Fitting a nanobody to a fish CARD domain

A glutamine projects from a helix of the target, a polar side chain among leucines and an alanine. It belongs to a mostly helical site on a CARD domain-containing protein from Myripristis murdjan. Every structure and binding outcome here is computed, not measured.

Target sequence: MPADERLRAVRTEFIERVSGPVLSSLLLQLRALNVINSREEETVKDVTPRPDKATKLIDMVINKGQEASSHMITILCELDEFLSAHLGLRDRR

Starting nanobody: QVQLQESGGGLVQAGGSLRLSCAASGSPINKYFTTWYRQAPGKQREWVATMRPDGTTFYASSVEGRFTLSRDNAKNTVYLQMNSLKPEDTAVYYCNLYDPPESYWGQGTQVTVSS

This is the structural model for those sequences.
Amino acid sequence: MPADERLRAVRTEFIERVSGPVLSSLLLQLRALNVINSREEETVKDVTPRPDKATKLIDMVINKGQEASSHMITILCELDEFLSAHLGLRDRR
Amino acid sequence: QVQLQESGGGLVQAGGSLRLSCAASGSPINKYFTTWYRQAPGKQREWVATMRPDGTTFYASSVEGRFTLSRDNAKNTVYLQMNSLKPEDTAVYYCNLYDPPESYWGQGTQVTVSS
């Protein structure tokens, strides 16, 4: 399954479960990896409440396609072992 | 094959400093995004800092102003200078080299900050 389709499949549960600290770290790491640019980072970093911020970020990454989505899955697996396991993102082929 | 060795951890008093090293072999380290993570027992892994291949650096807000990344390409090593250390910085620190699909990890180095 392509990485963007994998993120789409877990979108609702990610939004519901991701913590504020993980979300903020994920945003900064995606910026560092050039998955998102500084302008895109600004559109996400101050969004409230937390579920709306999570929604904005995951939808932005999904819309960027498979390569961007693969980076997000990799980072999330490193940042939050339990959430990524719960979402089934650690068992890719 | 690329291999990593972290070093430089230890026991230090609060307010002190340590310099961690992430030494690579098998490929030039400046090919990779170099990331430091840390994890305390029973805690979630925390992103600390990332250096891009071009040398640009990014830091977690909890360490910005206190921690500094640098790189010595001749030694194939990225350094994390940690100043003004706090007990909250106590963790195993891991270095990651990332150039997808390549991702390499060291075994970690323990940092303990006593009050």
């Amino acid at each position: 399954m392509p990485a963007d389709e994998r993120l789409r499949a877990v979108r609702t549960e990610f939004i519901e479960r991701v913590s504020g600290p993980v979300l903020s770290s994920l945003l900064l790491q995606l910026r560092a990896l050039n998955v998102i640019n500084s302008r895109e980072e600004e559109t996400v970093k101050d969004v409230t409440p937390r579920p709306d911020k999570a929604t904005k970020l995951i939808d932005m990454v999904i819309n960027k396609g498979q390569e961007a989505s693969s980076h997000m899955i990799t980072i999330l697996c490193e940042l939050d072992e339990f959430l990524s396991a719960h979402l089934g993102l650690r068992d890719r082929r | 094959q690329v291999q990593l060795q972290e070093s430089g951890g230890g026991l230090v008093q609060a307010g002190g400093s340590l310099r961690l090293s992430c030494a690579a072999s098998g490929s030039p380290i400046n090919k990779y995004f170099t990331t430091w993570y840390r994890q305390a027992p029973g805690k979630q892994r925390e992103w600390v800092a990332t250096m891009r291949p071009d040398g640009t650096t990014f830091y977690a807000s909890s360490v910005e102003g206190r921690f500094t990344l640098s790189r010595d390409n001749a030694k194939n090593t990225v350094y994390l200078q940690m100043n003004s250390l706090k007990p909250e910085d106590t963790a195993v620190y891991y270095c990651n080299l990332y150039d997808p699909p390549e991702s390499y990890w060291g075994q970690g180095t323990q940092v303990t900050v006593s009050s």

Numbering is sequential along each chain, with no antibody scheme. The glutamine is target Q29, initially touched by binder framework residues Y37 and W47. In the binder's loops, F33 (CDR1) meets target L33, R52 and F58 (CDR2) meet target R31 and A32, and Y98 and P100 (CDR3) meet target H71. Each round modifies the current lead, the best design so far.

Problem: In round 1, which way does Y98H push binding?

Solution: Sharply downward, by prediction. Binder Y98 rests against target L33, H71 and T74 and hydrogen-bonds to H71, whereas the histidine variant has no reliable placement. The smaller, more polar ring may fail to span this patch. Tyrosine stays.

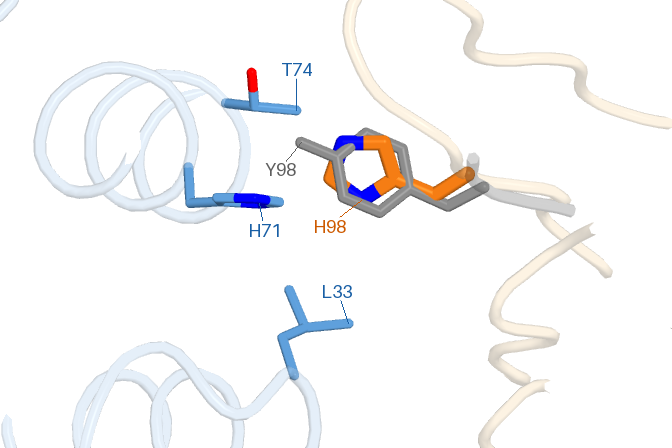
Y98H beside target L33, H71 and T74, with the old side chain gray, the new one orange and target residues blue. Each close-up shows one of several predicted models, with close polar atoms joined by dashes; the text follows the consensus of the predictions, so the two can differ.

Problem: Do T35H and F58W compromise binding in round 2?

Solution: Yes, predicted binding suffers badly, and both are dropped. Binder T35 has no steady partner, while F58 lies against target R31 and A32. Enlarging both leaves no convincing complex, perhaps through crowding, though this round cannot divide the blame.

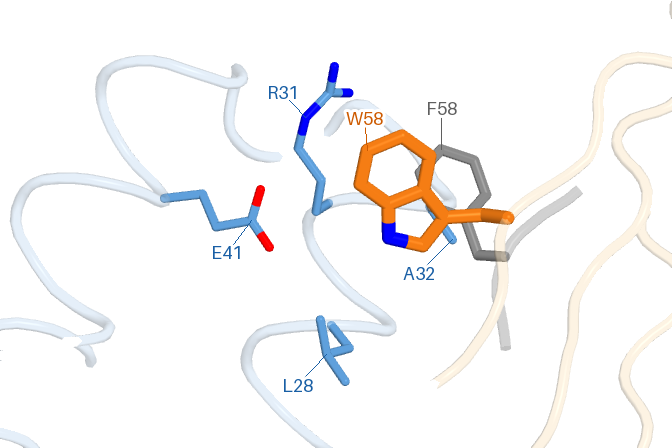
F58W with target L28, R31, A32 and E41.

Problem: Would round 3's F33L, F58A and Y98F loosen the binder's hold?

Solution: Yes, a severe loosening is expected, so none is kept. Together they shrink the side chains covering target L33, R31 and A32 and remove the hydroxyl available to target H71. Any of these losses could explain why the variant cannot be placed reliably.

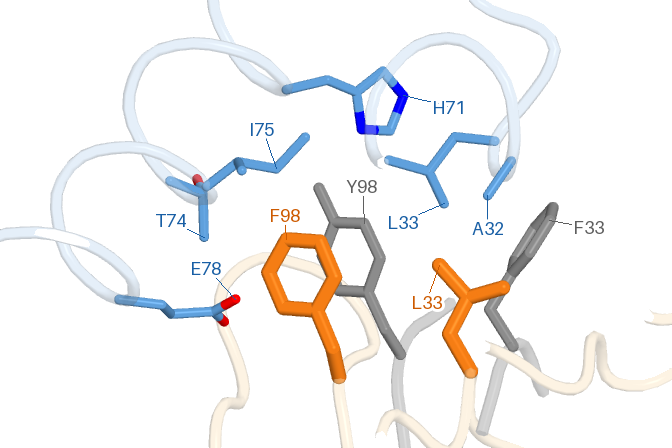
Y98F and F33L among target A32, L33, H71 and T74.

Problem: Where does F58W alone move binding in round 4?

Solution: Far downward, in the prediction. Phenylalanine fits against target R31 and A32, but tryptophan gives no dependable arrangement and is discarded. Its double ring is probably too bulky for this helix end.

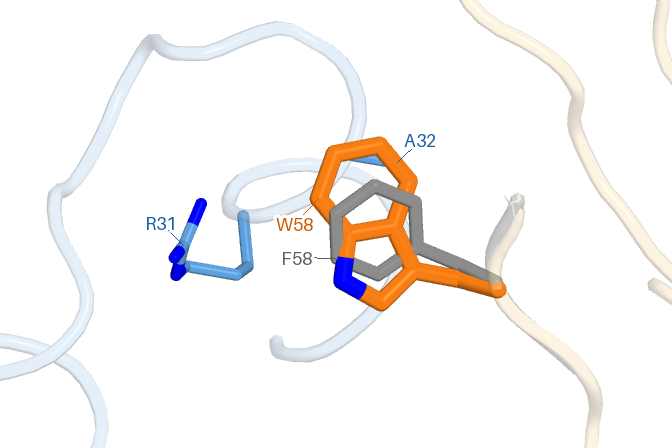
F58W overlaid on the current lead, by target R31 and A32.

Problem: Tell me whether F58L compromises binding in round 5.

Solution: It doesn't; predicted binding strengthens greatly, making this the current lead. Leucine keeps the contacts with target R31 and A32, and the interface adjusts elsewhere. Binder T35 takes over from Y37 in hydrogen-bonding to target Q29, while Y37 settles against target L79. Binder Q44 gains a hydrogen bond to target S19 and stops packing against target D80, and binder R45 loses its salt bridge to target E78. A smaller, branched hydrophobic side chain may let the whole nanobody seat better.

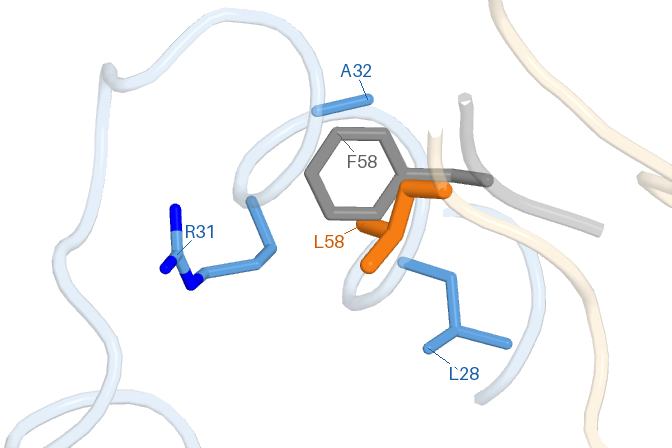
F58L with target L28, R31 and A32.

Problem: Is P101F likely to weaken the hold in round 6?

Solution: Yes, the modelled hold is much weaker, so proline stays. Binder P101 makes no lasting target contact, and phenylalanine leaves the docking uncertain. Lost contacts cannot explain this, although replacing a proline could reshape CDR3.

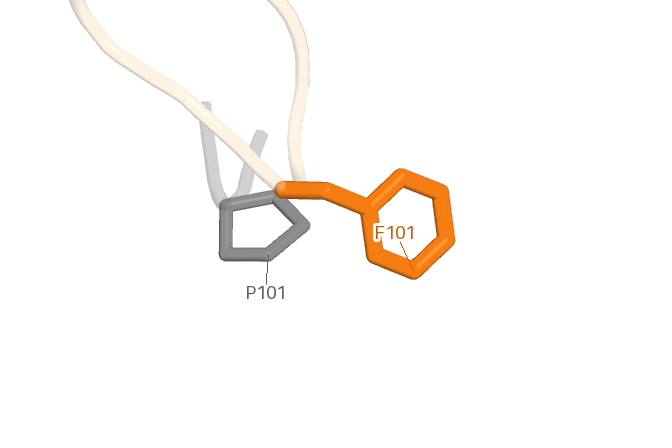
P101F overlaid on the current lead, with no target residue nearby.

Problem: In which direction do F33Y and P101F push binding in round 7?

Solution: Steeply downward, as computed, and the pair is set aside. The ring that touches target L33 gains a hydroxyl, but the complex remains as poorly defined as with P101F alone.

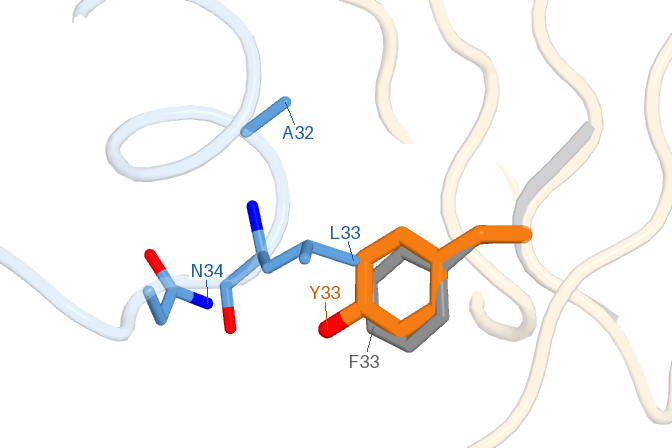
F33Y overlaid on the current lead, by target A32, L33 and N34.

Problem: Do F33Y, P100D and P101F compromise binding in round 8?

Solution: No, predicted binding improves, and all three enter the current lead. Binder Y33 preserves the contact with target L33. D100 gives up proline's contact with target H71, while F101 now lies against target E67, S70 and H71. Only P100D separates this variant from round 7, so it makes the difference in this combination. Aspartate has no steady partner, which suggests that it works by letting the loop bring the neighbouring ring onto the helix.

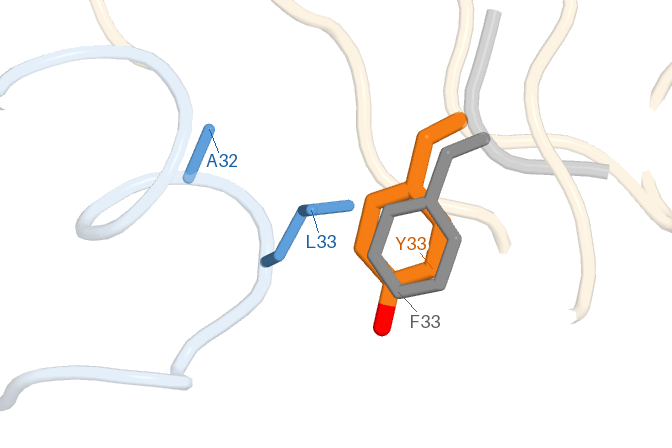
F33Y with target A32 and L33.

Problem: Would R52H, Y98K and F101Y loosen the hold in round 9?

Solution: Yes, drastically by prediction, so all are dropped. Binder R52 hydrogen-bonds to the backbone of target R31 and A32, despite the nearby positive charge of R31, and binder Y98 and F101 both touch target H71. The variant finds no trustworthy fit. Histidine's shorter reach, lysine's lack of a ring or tyrosine's added hydroxyl could each contribute.

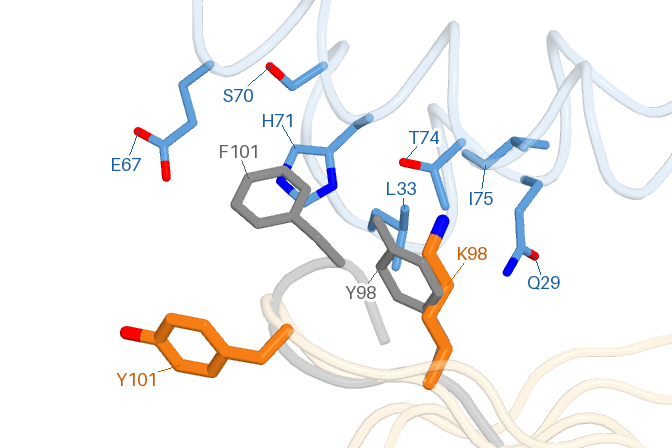
Y98K and F101Y overlaid on the current lead, by target L33, E67, S70, H71 and T74.

Problem: Which way does P28T send binding in round 10?

Solution: Far downward in the prediction, with no clear docking. Binder P28 has no steady target contact to lose, but its rigidity may help shape CDR1. It stays.

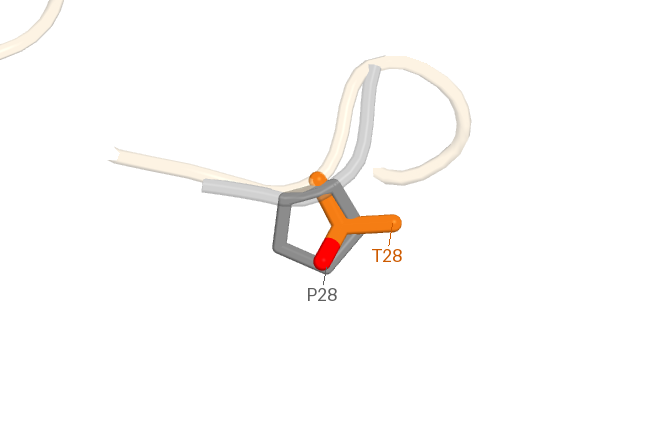
P28T overlaid on the current lead, with no target residue in range.

Problem: Tell me if N30S and K31S compromise binding in round 11.

Solution: Yes, computed binding falls heavily, and neither is kept. Neither original CDR1 residue engages the target consistently, yet the serine variant cannot be positioned with confidence. The contacts offer no explanation.

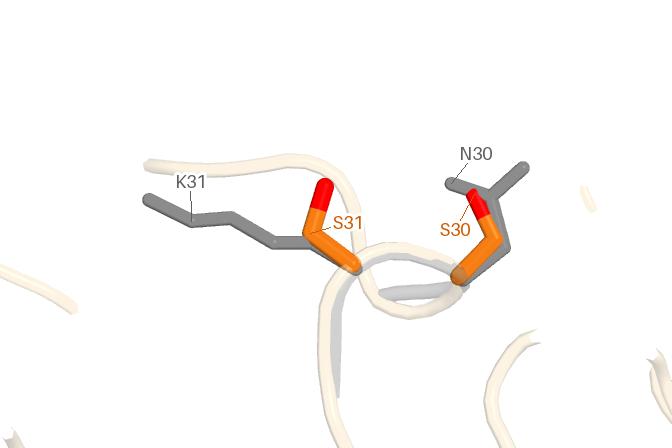
N30S and K31S overlaid on the current lead, with no target residue nearby.

Problem: Might Y33D, R52Y and Y98L weaken the grip in round 12?

Solution: Yes, a far weaker grip is expected, and the current lead stands. The aromatic rings around target L33 are removed, along with the arginine that bonds to the target backbone, and no credible complex emerges. Placing a charge beside leucine is plausibly costly, but that effect is not isolated.

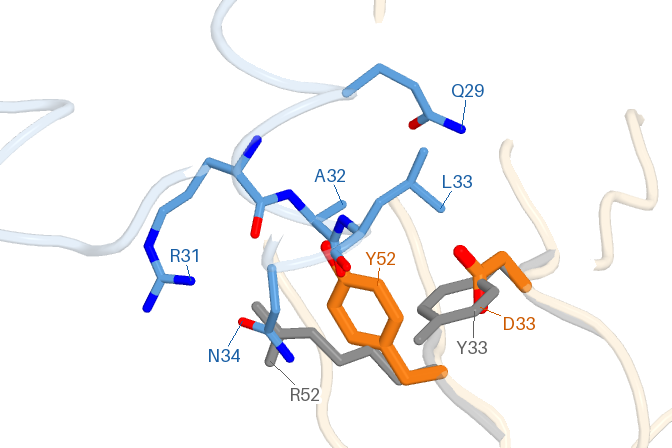
R52Y and Y33D overlaid on the current lead, by target R31, A32, L33 and N34.

Problem: Where does N96L take binding in round 13?

Solution: Sharply downward, as modelled, so asparagine stays. Binder N96 only grazes target Q29 and E78, yet leucine leaves the placement unresolved. A greasy side chain may be unwelcome near these polar groups.

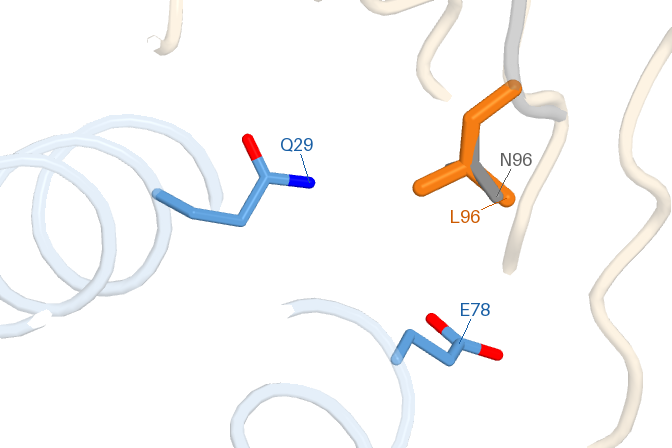
N96L overlaid on the current lead, by target Q29 and E78.

Problem: Do K31R and D99E compromise binding in round 14?

Solution: No, they strengthen predicted binding and join the current lead. Each replacement preserves its charge while lengthening the side chain. Neither binder position contacts the target steadily before or after, so the gain is unexplained and credited only to the pair.

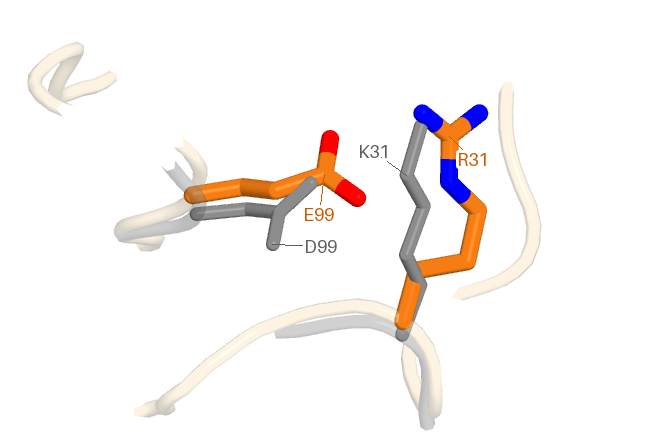
K31R and D99E, with no target residue close enough to draw.

Problem: Would Y33P, N96G and S103D loosen the hold in round 15?

Solution: Yes, greatly in the prediction, and all are rejected. In the current lead, Y33 covers target A32 and L33, N96 brushes target E78, and S103 hydrogen-bonds to that glutamate. The variant has no settled fit. Aspartate could repel E78, while proline and glycine could disturb the binder's backbone.

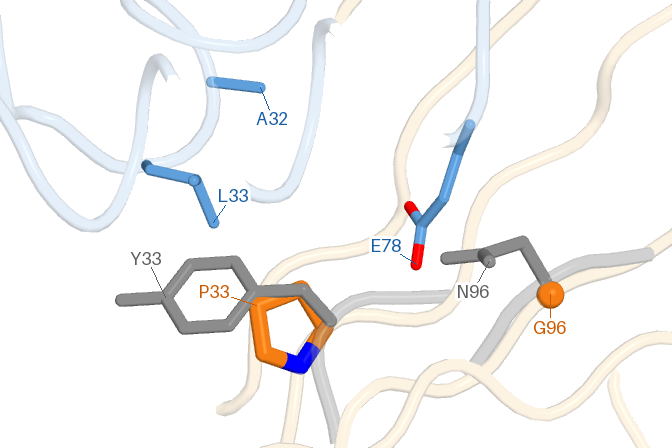
Y33P and N96G overlaid on the current lead, by target A32, L33 and E78.

Problem: In which direction does Y98N push binding in round 16?

Solution: Steeply downward, by prediction, with no reliable complex. Asparagine can form hydrogen bonds but, like histidine, probably lacks the reach and surface to bridge target L33, H71 and T74. Tyrosine remains.

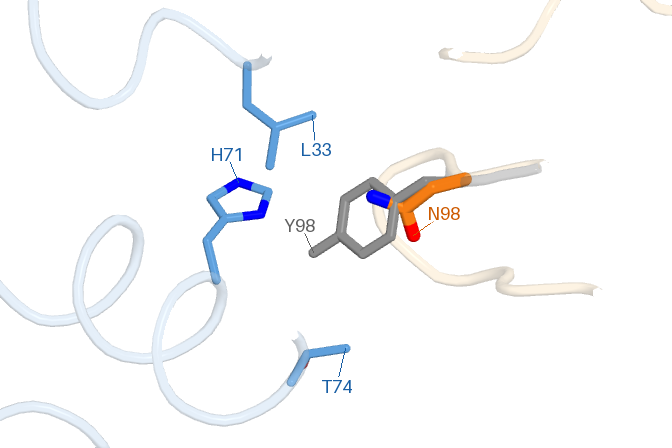
Y98N overlaid on the current lead, by target L33, H71 and T74.

Problem: Do P28I, I29L and L58F compromise binding in round 17?

Solution: Yes, modelled binding is far poorer, and none is kept. Binder positions 28 and 29 still lack steady partners, while F58 touches target A32 but loses target R31. Target Q29 loses its hydrogen bonds to binder T35, W47 and T50 and returns to Y37. This partly reverses round 5, which points toward position 58, though the CDR1 replacements may share the blame.

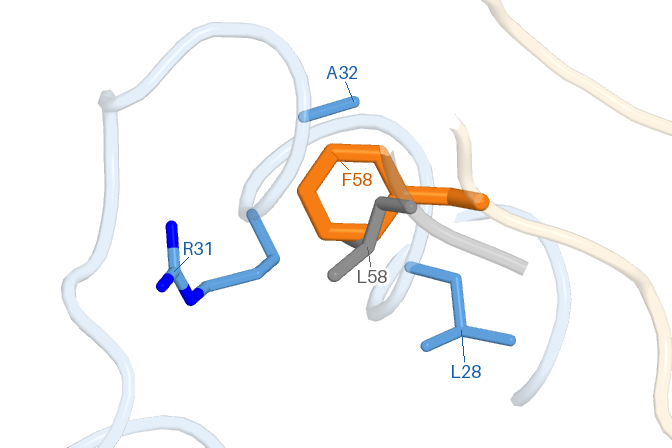
L58F with target L28, R31 and A32.

The best design comes from round 14. It carries K31R, F33Y, F58L, D99E, P100D and P101F, has a confidently modelled interface and is predicted to bind far better than the start.

Final nanobody: QVQLQESGGGLVQAGGSLRLSCAASGSPINRYYTTWYRQAPGKQREWVATMRPDGTTLYASSVEGRFTLSRDNAKNTVYLQMNSLKPEDTAVYYCNLYEDFESYWGQGTQVTVSS

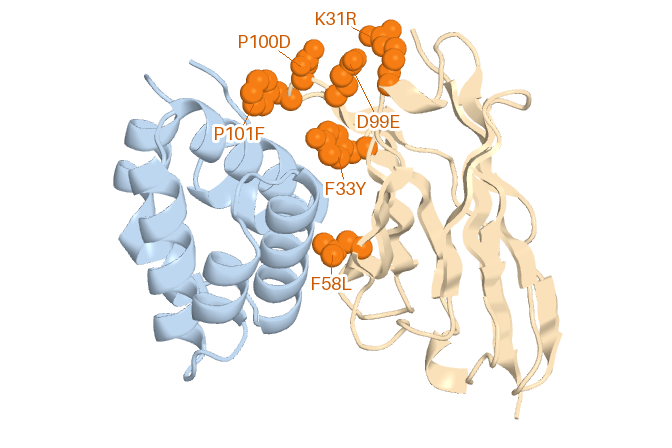
The final complex, with the target pale blue, the binder pale orange and side chains that differ from the start as orange spheres.

For this target, the predictions favor a binder that surrounds target Q29 with hydrogen-bonding partners, here T35, W47 and T50. They favor a compact leucine at binder position 58 against target R31 and A32, and tyrosine at 98 across target L33, H71 and T74. The preferred design also keeps an aromatic ring at 33, arginine at 52 reaching the target backbone, and S103 and W105 against target E78, though none of these is tested alone. Phenylalanine at 101 adds packing around target H71, but is favored only in the combination that includes P100D.

The predictions argue against aromatic bulk at binder position 58, shorter polar residues at 98 and leucine at 96. They also call for care at binder P28, N30 and position 31, where replacements can be costly even without a target contact to lose.